# An antibody Fv against a *Rhodococcus opacus* serine protease

The site on this serine protease from *Rhodococcus opacus* mixes small nonpolar residues, exposed backbone and charged side chains. A binder has to cover this uneven surface while compensating any polar group that it strips of water.

Target sequence: MGLAVPINSTTRQIIAALVSAGRVRRAWLGIAGMQVPLPPKLQGRIGSKTGLQVAGVSPGSPAAEAGLRRGDIMVELDGKPIVTTTAVQRLMVEDAIDRQIEITVWRNGALVDVFARPRELAA

Starting Fv: VH: EVQLVQSGAEVKKPGASVKVSCKASGYTFTDYNMHWVRQAPGQGLEWIGGIILRSGNTIYRRKFQGRVTMTADTSTSTVYMELSSLRSEDTAVYYCARLAPGPFDYWGQGTLVTVSS VL: DVQVTQSPSSLSASVGDRVTITCRSSQSLLLIQGFLALSWYLHKPGKAPQLLIYEASFRASGVPDRFSGSGSGTDFTLTISSLQPEDFATYYCMQTIGFPITFGQGTKVEIK

This is the structural model for those sequences.
Amino acid sequence: MGLAVPINSTTRQIIAALVSAGRVRRAWLGIAGMQVPLPPKLQGRIGSKTGLQVAGVSPGSPAAEAGLRRGDIMVELDGKPIVTTTAVQRLMVEDAIDRQIEITVWRNGALVDVFARPRELAA
Amino acid sequence: EVQLVQSGAEVKKPGASVKVSCKASGYTFTDYNMHWVRQAPGQGLEWIGGIILRSGNTIYRRKFQGRVTMTADTSTSTVYMELSSLRSEDTAVYYCARLAPGPFDYWGQGTLVTVSS
Amino acid sequence: DVQVTQSPSSLSASVGDRVTITCRSSQSLLLIQGFLALSWYLHKPGKAPQLLIYEASFRASGVPDRFSGSGSGTDFTLTISSLQPEDFATYYCMQTIGFPITFGQGTKVEIK
């Protein structure tokens, strides 16, 4: 089964309405990502065949402030493996807001740790 | 009331420098990043760069790299943009703008910088 | 660099007309968590730009409901359902998917 579960326009509208009403607090990291294969030697270390490549870093975002770069491949976030965009979405909930989160990326042939502090998306 | 109040208009000769200020009020200054956008006569909006206020780190558009410097004074909640080696094509209205998640939500009133011989 | 291109560059319209402006991006503006990194601004000479729409479709505070935004991925639309005298201005789209931040070239809406 394909596990790409994108946020569609209907889901986005429902989430936005709940945030507007002050009912759901969301943590925001500010990246665009795509699933990519990992180098074979890294696959054994991570326990996964894929990671999430950073395709974009939104200006003014927690990701930008943390020093994430386009081209980084995320393999872990807050101690959890990151394979898909859904994995990031699940971790970016209320208890992540303003908390320092460790992110591990594959960059230039090495694993690099960066620290991000996700912000609350204002309604 | 969020307000961004900029310094007044400047007239400069080619080769000079200009330093425009932007004083912020009505919010926690370091919670947001400040950017600069300009509009030359007859042209659209052009992003120049921005400063991350928590760290002091800056990001500049390539064409301004080496000519622009953005700084901040947290004690006065003021951001500065200095543009050096001015040319006639630098004549523009310069805006500071606060970057929210996604958009520029508040803008300064603009500062006209005129570069003429 | 991510480019955003507006169409048309200018248009003439009458009060009460429906106006549609498009913005096309050279790459997807969809961030993780469903955030669309596209915003729209109104700009009149001698005034600061004014935020109209953020995340492609949400109106900023105080913006009348005749303004609406839509779109996904690379194609976005600003619609003014019934043009008012105060709506004659230049409109800009802006992307914040990545650096550098870029604006469309603008769409001037003029009185017919």
């Amino acid at each position: 089964m394909g596990l790409a579960v994108p946020i569609n326009s209907t889901t986005r509208q429902i989430i936005a309405a709940l945030v507007s009403a002050g009912r759901v607090r969301r943590a925001w990291l500010g990246i665009a990502g795509m699933q990519v294969p990992l180098p074979p030697k890294l696959q054994g270390r991570i326990g996964s065949k894929t990671g999430l490549q950073v395709a974009g870093v939104s200006p003014g975002s927690p990701a930008a402030e943390a020093g994430l770069r386009r081209g980084d491949i995320m393999v872990e976030l807050d101690g959890k493996p990151i394979v898909t965009t859904t994995a990031v979405q699940r971790l970016m909930v209320e208890d992540a807001i303003d908390r320092q989160i460790e992110i591990t990326v594959w960059r230039n042939g090495a694993l690099v740790d960066v620290f991000a502090r996700p912000r609350e998306l204002a309604a | 009331e969020v307000q961004l109040v900029q310094s007044g208009a400047e007239v400069k000769k080619p080769g000079a420098s200009v330093k425009v200020s932007c004083k912020a009020s009505g919010y926690t200054f370091t919670d947001y990043n400040m950017h600069w956008v300009r509009q030359a006569p007859g042209q659209g909006l052009e992003w120049i760069g921005g400063i991350i206020l928590r760290s002091g780190n800056t990001i500049y558009r390539r064409k301004f790299q080496g000519r622009v410097t953005m700084t901040a004074d947290t004690s006065t909640s003021t951001v500065y943009m200095e543009l050096s080696s001015l040319r006639s094509e630098d004549t523009a209205v310069y805006y500071c703008a606060r970057l929210a998640p996604g958009p520029f939500d508040y803008w300064g009133q603009g500062t006209l910088v005129t570069v003429s011989s | 660099d991510v480019q955003v291109t507006q169409s048309p560059s200018s248009l003439s319209a009458s009060v009460g007309d429906r106006v549609t402006i498009t913005c096309r991006s050279s790459q997807s503006l969809l961030l993780i968590q469903g955030f669309l990194a596209l915003s729209w601004y109104l700009h009149k000479p001698g005034k600061a730009p004014q935020l109209l729409i953020y995340e492609a479709s949400f109106r900023a505070s105080g913006v009348p409901d005749r303004f609406s935004g839509s779109g996904s991925g690379t194609d976005f639309t600003l619609t003014i359902s019934s043009l008012q005298p105060e709506d004659f201005a230049t409109y800009y789209c802006m992307q914040t998917i990545g650096f550098p931040i870029t604006f469309g070239q603008g769409t001037k809406v003029e009185i017919k």

All structures and outcomes here are computed, and none has been confirmed by experiment. The prefixes H: and L: mark the binder's heavy and light chains, target residues carry no prefix, and numbering is sequential along each chain. Each mutant is made from, and compared with, the best design so far.

## CDR-H3 and CDR-L1

Changing H:proline 101 to valine gives a mutant that comes out behind in the prediction. The proline rests against Trp28 and Leu121, whereas the valine mutant cannot be placed reliably. Nonpolar character alone is apparently not enough here, and proline stays.

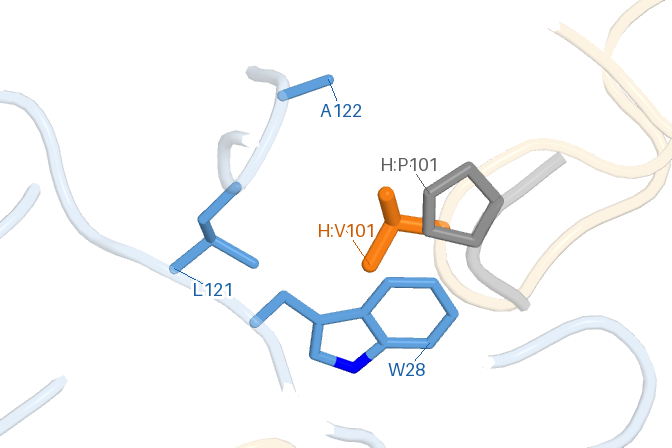
H:proline 101 to valine, with the old side chain in gray, the new one in orange, and target residues Trp28, Leu121 and Ala122 in blue. In every panel, a dashed line is a polar contact in that particular model; only those that persist from model to model count as bonds in the text.

L:leucine 31 to isoleucine also comes out behind. Leucine lies across Gly30, Ile31, Ala32 and Ser58, and its replacement leaves the pose uncertain. Since the two are isomers, shape is the likely cause: isoleucine branches closer to the backbone.

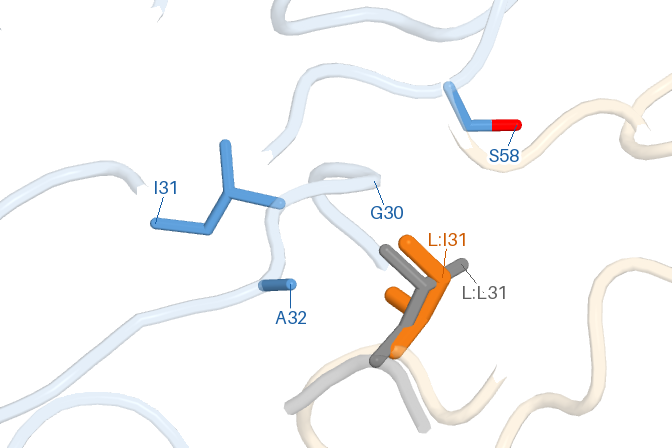
L:leucine 31 to isoleucine beside Gly30, Ile31, Ala32 and Ser58.

## The light-chain loops and the target's strands

With L:isoleucine 97 to serine, the mutant falls behind in the prediction. This CDR-L3 isoleucine makes a backbone-to-backbone hydrogen bond with Val57, while serine yields no dependable pose. Serine has the same backbone groups, which suggests that the side chain matters too.

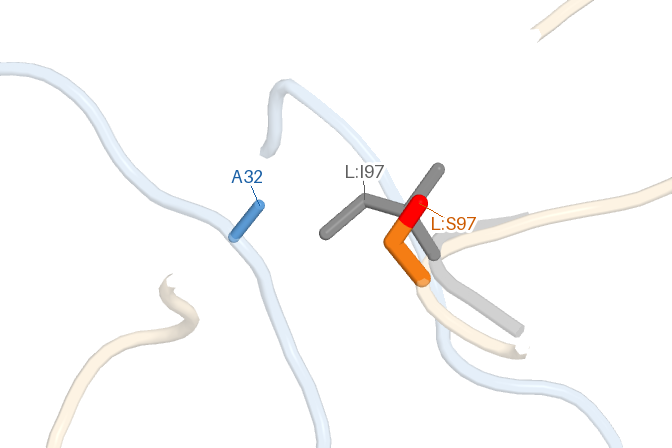
L:isoleucine 97 to serine near Ala32.

At the same position, L:isoleucine 97 to phenylalanine comes out ahead and is carried forward. The bond to Val57 gives way to packing against Ala32, Ala55 and Gly56, small residues that probably leave a flat surface for the ring. That seems to outweigh the losses elsewhere: the H:Asp31 backbone bond to Arg119, and the packing of L:Leu31 against Ser58 and L:Ile32 against Ala32.

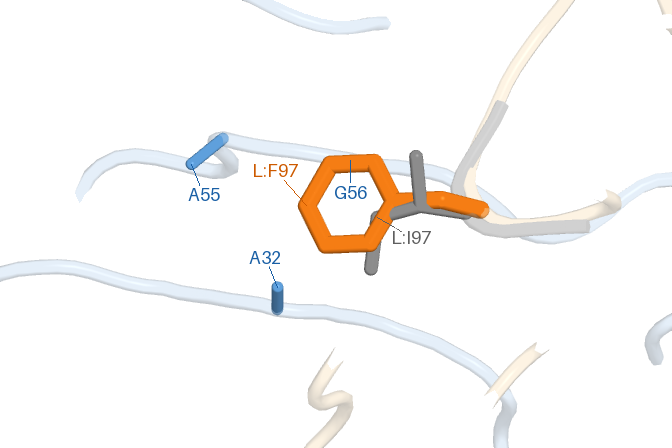
L:isoleucine 97 to phenylalanine with Ala32, Ala55 and Gly56.

The prediction puts L:leucine 31 to tyrosine far behind. Leucine contacts Ile31 and Ala32, but the tyrosine mutant has no reliable placement. Together with the isoleucine result, this suggests a snug space that accepts neither different branching nor a large ring.

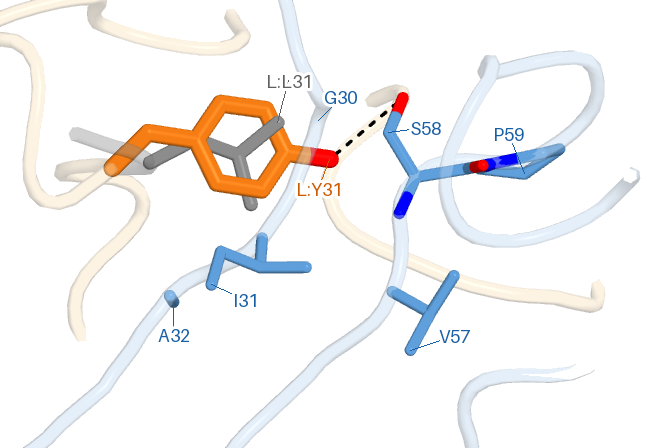
L:leucine 31 to tyrosine among Gly30, Ile31, Ala32, Val57, Ser58 and Pro59.

L:phenylalanine 35 to tyrosine likewise comes out far behind. Phenylalanine sits against Trp28 and Leu121, and adding a hydroxyl leaves the complex poorly defined. One plausible reason is that the hydroxyl would be buried without a hydrogen-bond partner.

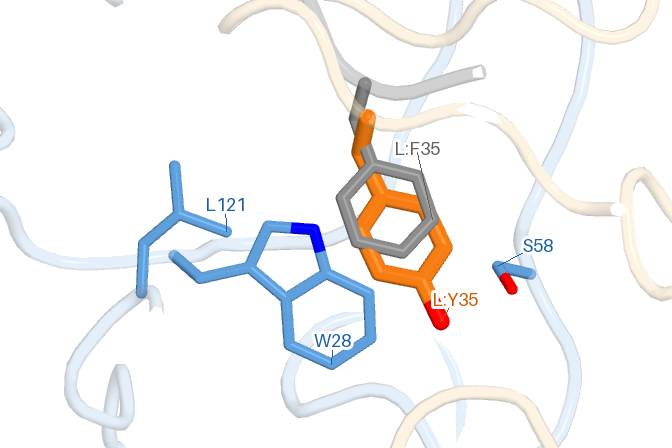
L:phenylalanine 35 to tyrosine near Trp28, Ser58 and Leu121.

The substitution of L:glycine 98 to aspartate moves the design ahead in the prediction and is kept. Glycine only grazes Val57 and Pro59. Aspartate lies against Gly56, hydrogen-bonds to the Val57 backbone and forms a salt bridge with Arg70. Having both partners probably repays the cost of taking a carboxylate out of water.

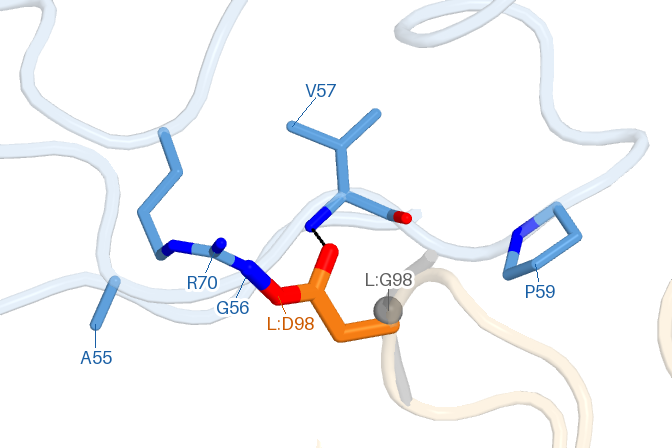
L:glycine 98 to aspartate with Gly56, Val57, Pro59 and Arg70.

## CDR-H3 at Pro59 and Gly60

H:leucine 99 to aspartate lands far behind in the prediction. Leucine covers Pro59 and Gly60, and with aspartate no trustworthy pose emerges. Neither target residue offers a positive charge, so the mutant probably trades nonpolar packing for an unpaired carboxylate.

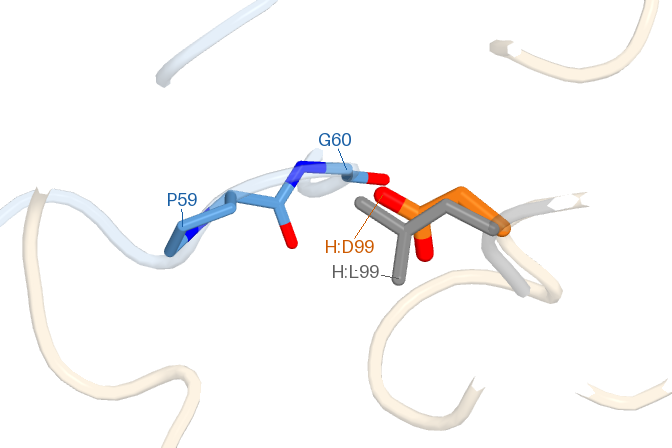
H:leucine 99 to aspartate, laid onto the earlier design's pose beside Pro59 and Gly60.

## Positions in CDR-L1, CDR-H2 and CDR-L2

L:leucine 30 to valine comes out about level, so leucine remains. Either residue merely brushes Ala32, and shortening the side chain presumably removes little from the interface.

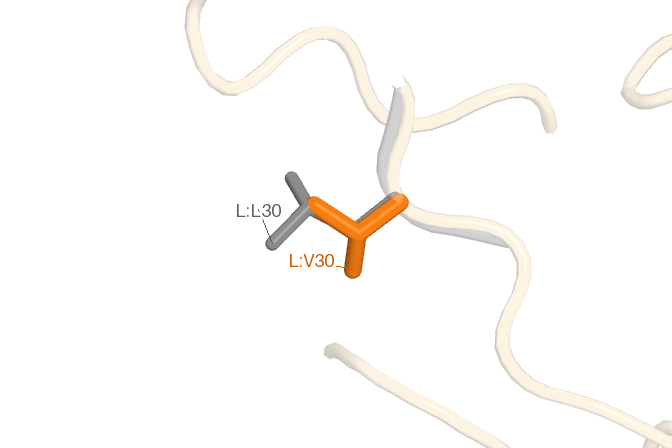
L:leucine 30 to valine, with no target residue close enough to draw.

For H:isoleucine 52 to proline, the prediction is roughly a tie, and isoleucine is retained. Proline gives up the packing against Glu65, and H:Leu99 loses touch with Gly60. Those particular contacts appear to contribute little.

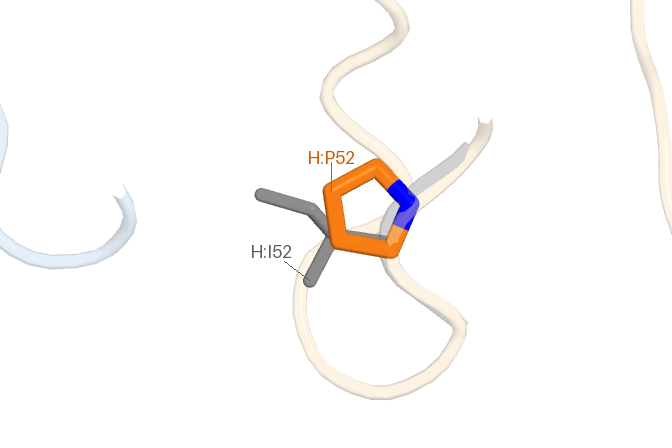
H:isoleucine 52 to proline, with the old binder laid onto the new pose and no target residue close enough to draw.

L:phenylalanine 58 to valine also finishes about even and is not kept. Phenylalanine touches Arg12 and Ala16 in the starting model, but has no consistent partner in the best design so far. Valine finds none either.

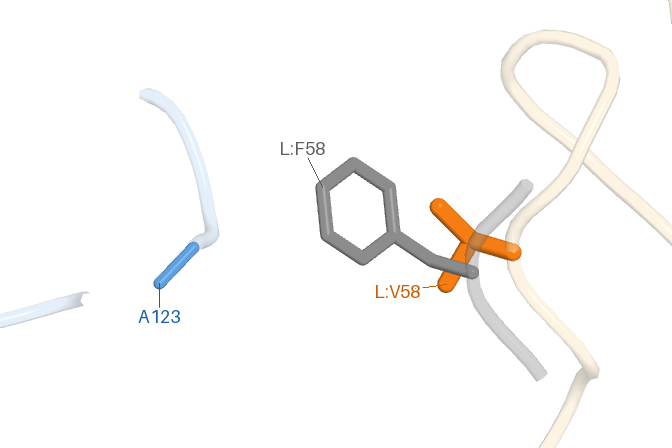
L:phenylalanine 58 to valine near Ala123.

## Around Trp28 and the target's C-terminus

H:proline 101 to aspartate comes out ahead in the prediction and joins the design. Aspartate preserves the packing against Trp28 and adds a salt bridge with Arg119, while L:Gln33 gains contact with Leu121. Because valine falls behind at this position, albeit in an earlier design, the charge pair is a likelier explanation than simply removing proline.

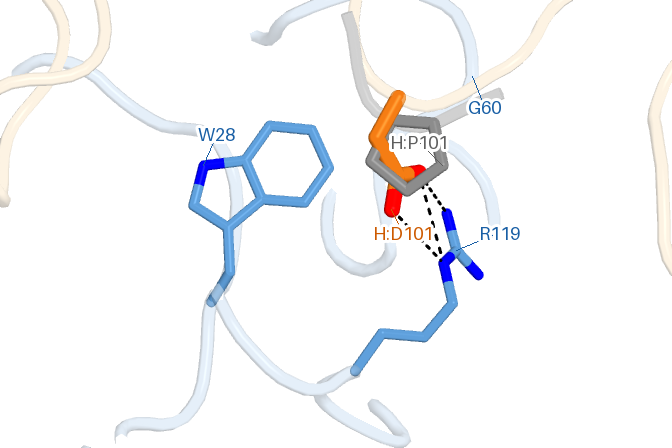
H:proline 101 to aspartate with Trp28, Gly60 and Arg119.

Changing L:glutamine 33 to phenylalanine leaves the mutant far behind. Glutamine hydrogen-bonds to the Ala27 backbone and lies against Met92 and Leu121. The ring touches Gln89 and Met92, but loses both the hydrogen bond and Leu121. Nonpolar bulk seems a poor exchange for a well-placed amide.

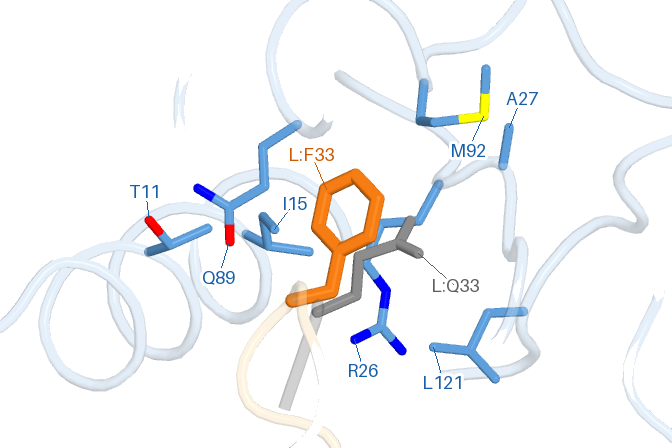
L:glutamine 33 to phenylalanine near Ala27, Gln89, Met92 and Leu121.

L:glutamate 55 to lysine pulls ahead in the prediction and is carried forward. Glutamate pairs with Arg12 in the starting model, but by this stage has no stable contact. Lysine hydrogen-bonds to the backbone of Ala122 and Ala123, and L:Gln33 gains packing against Gln89. An ammonium group can donate to backbone oxygens, as a carboxylate cannot, which may explain the gain.

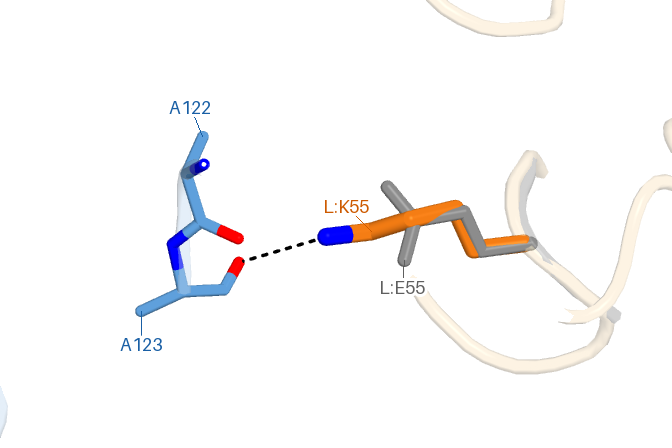
L:glutamate 55 to lysine beside Ala122 and Ala123.

## CDR-L3 at Ala32 and Gly56

Reverting L:phenylalanine 97 to isoleucine puts the mutant behind, so phenylalanine stays. The ring rests on Ala32 and Gly56, whereas isoleucine only skims these and Val57, Ser58 and Pro59. Hydrogen bonds from H:Asn33 to Glu65 and from L:Lys55 to Ala123 also disappear, as does L:Gln33 packing against Gln89. The ring may therefore help seat the whole Fv.

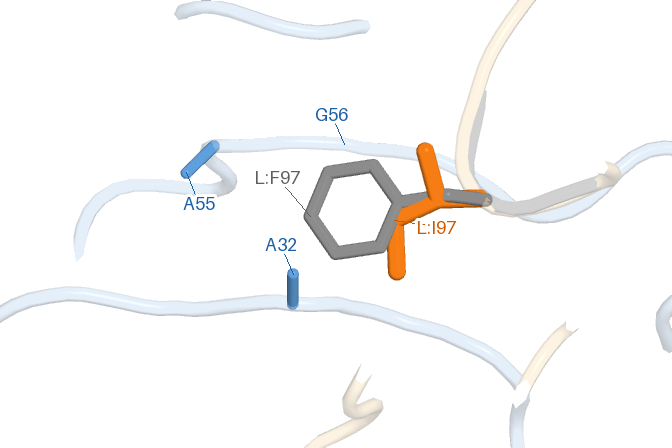
L:phenylalanine 97 to isoleucine with Ala32, Ala55 and Gly56.

## The whole interface

The best design overall combines H:proline 101 to aspartate, L:glutamate 55 to lysine, L:isoleucine 97 to phenylalanine and L:glycine 98 to aspartate. It comes out far ahead of the start in the prediction, and its interface is modelled with confidence.

Final Fv: VH: EVQLVQSGAEVKKPGASVKVSCKASGYTFTDYNMHWVRQAPGQGLEWIGGIILRSGNTIYRRKFQGRVTMTADTSTSTVYMELSSLRSEDTAVYYCARLADGPFDYWGQGTLVTVSS VL: DVQVTQSPSSLSASVGDRVTITCRSSQSLLLIQGFLALSWYLHKPGKAPQLLIYKASFRASGVPDRFSGSGSGTDFTLTISSLQPEDFATYYCMQTFDFPITFGQGTKVEIK

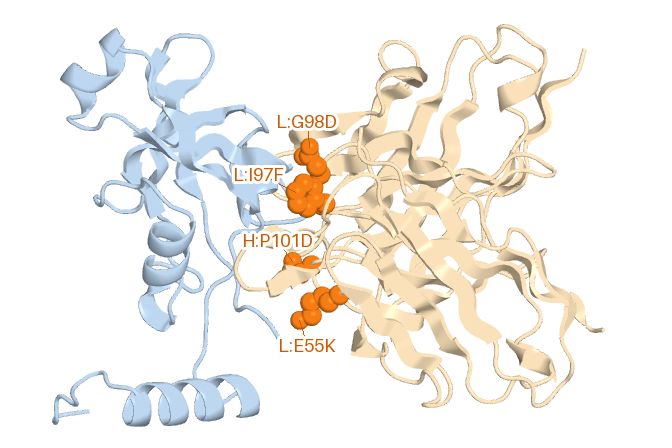
The final complex, with the target in pale blue, the binder in pale orange and the side chains that differ from the start as orange spheres.

The predictions favor closely fitted nonpolar side chains: phenylalanine at L:97 over Ala32 and Gly56, leucine at L:31 against Ile31 and Ala32, phenylalanine at L:35 beside Trp28, and leucine at H:99 on Pro59. They also favor polar side chains with definite partners: aspartates at L:98 and H:101 for Arg70 and Arg119, glutamine at L:33 for the Ala27 backbone, and lysine at L:55 for the C-terminal backbone. Positions L:30, L:58 and H:52 appear tolerant of the substitutions tried.

The predictions argue against adding a hydroxyl or charge at the nonpolar contacts, reshaping the leucine at L:31, shrinking the ring at L:97, placing valine at H:101, or trading the L:33 amide for a ring. On this target, added charge is favored where a complementary group lies within reach.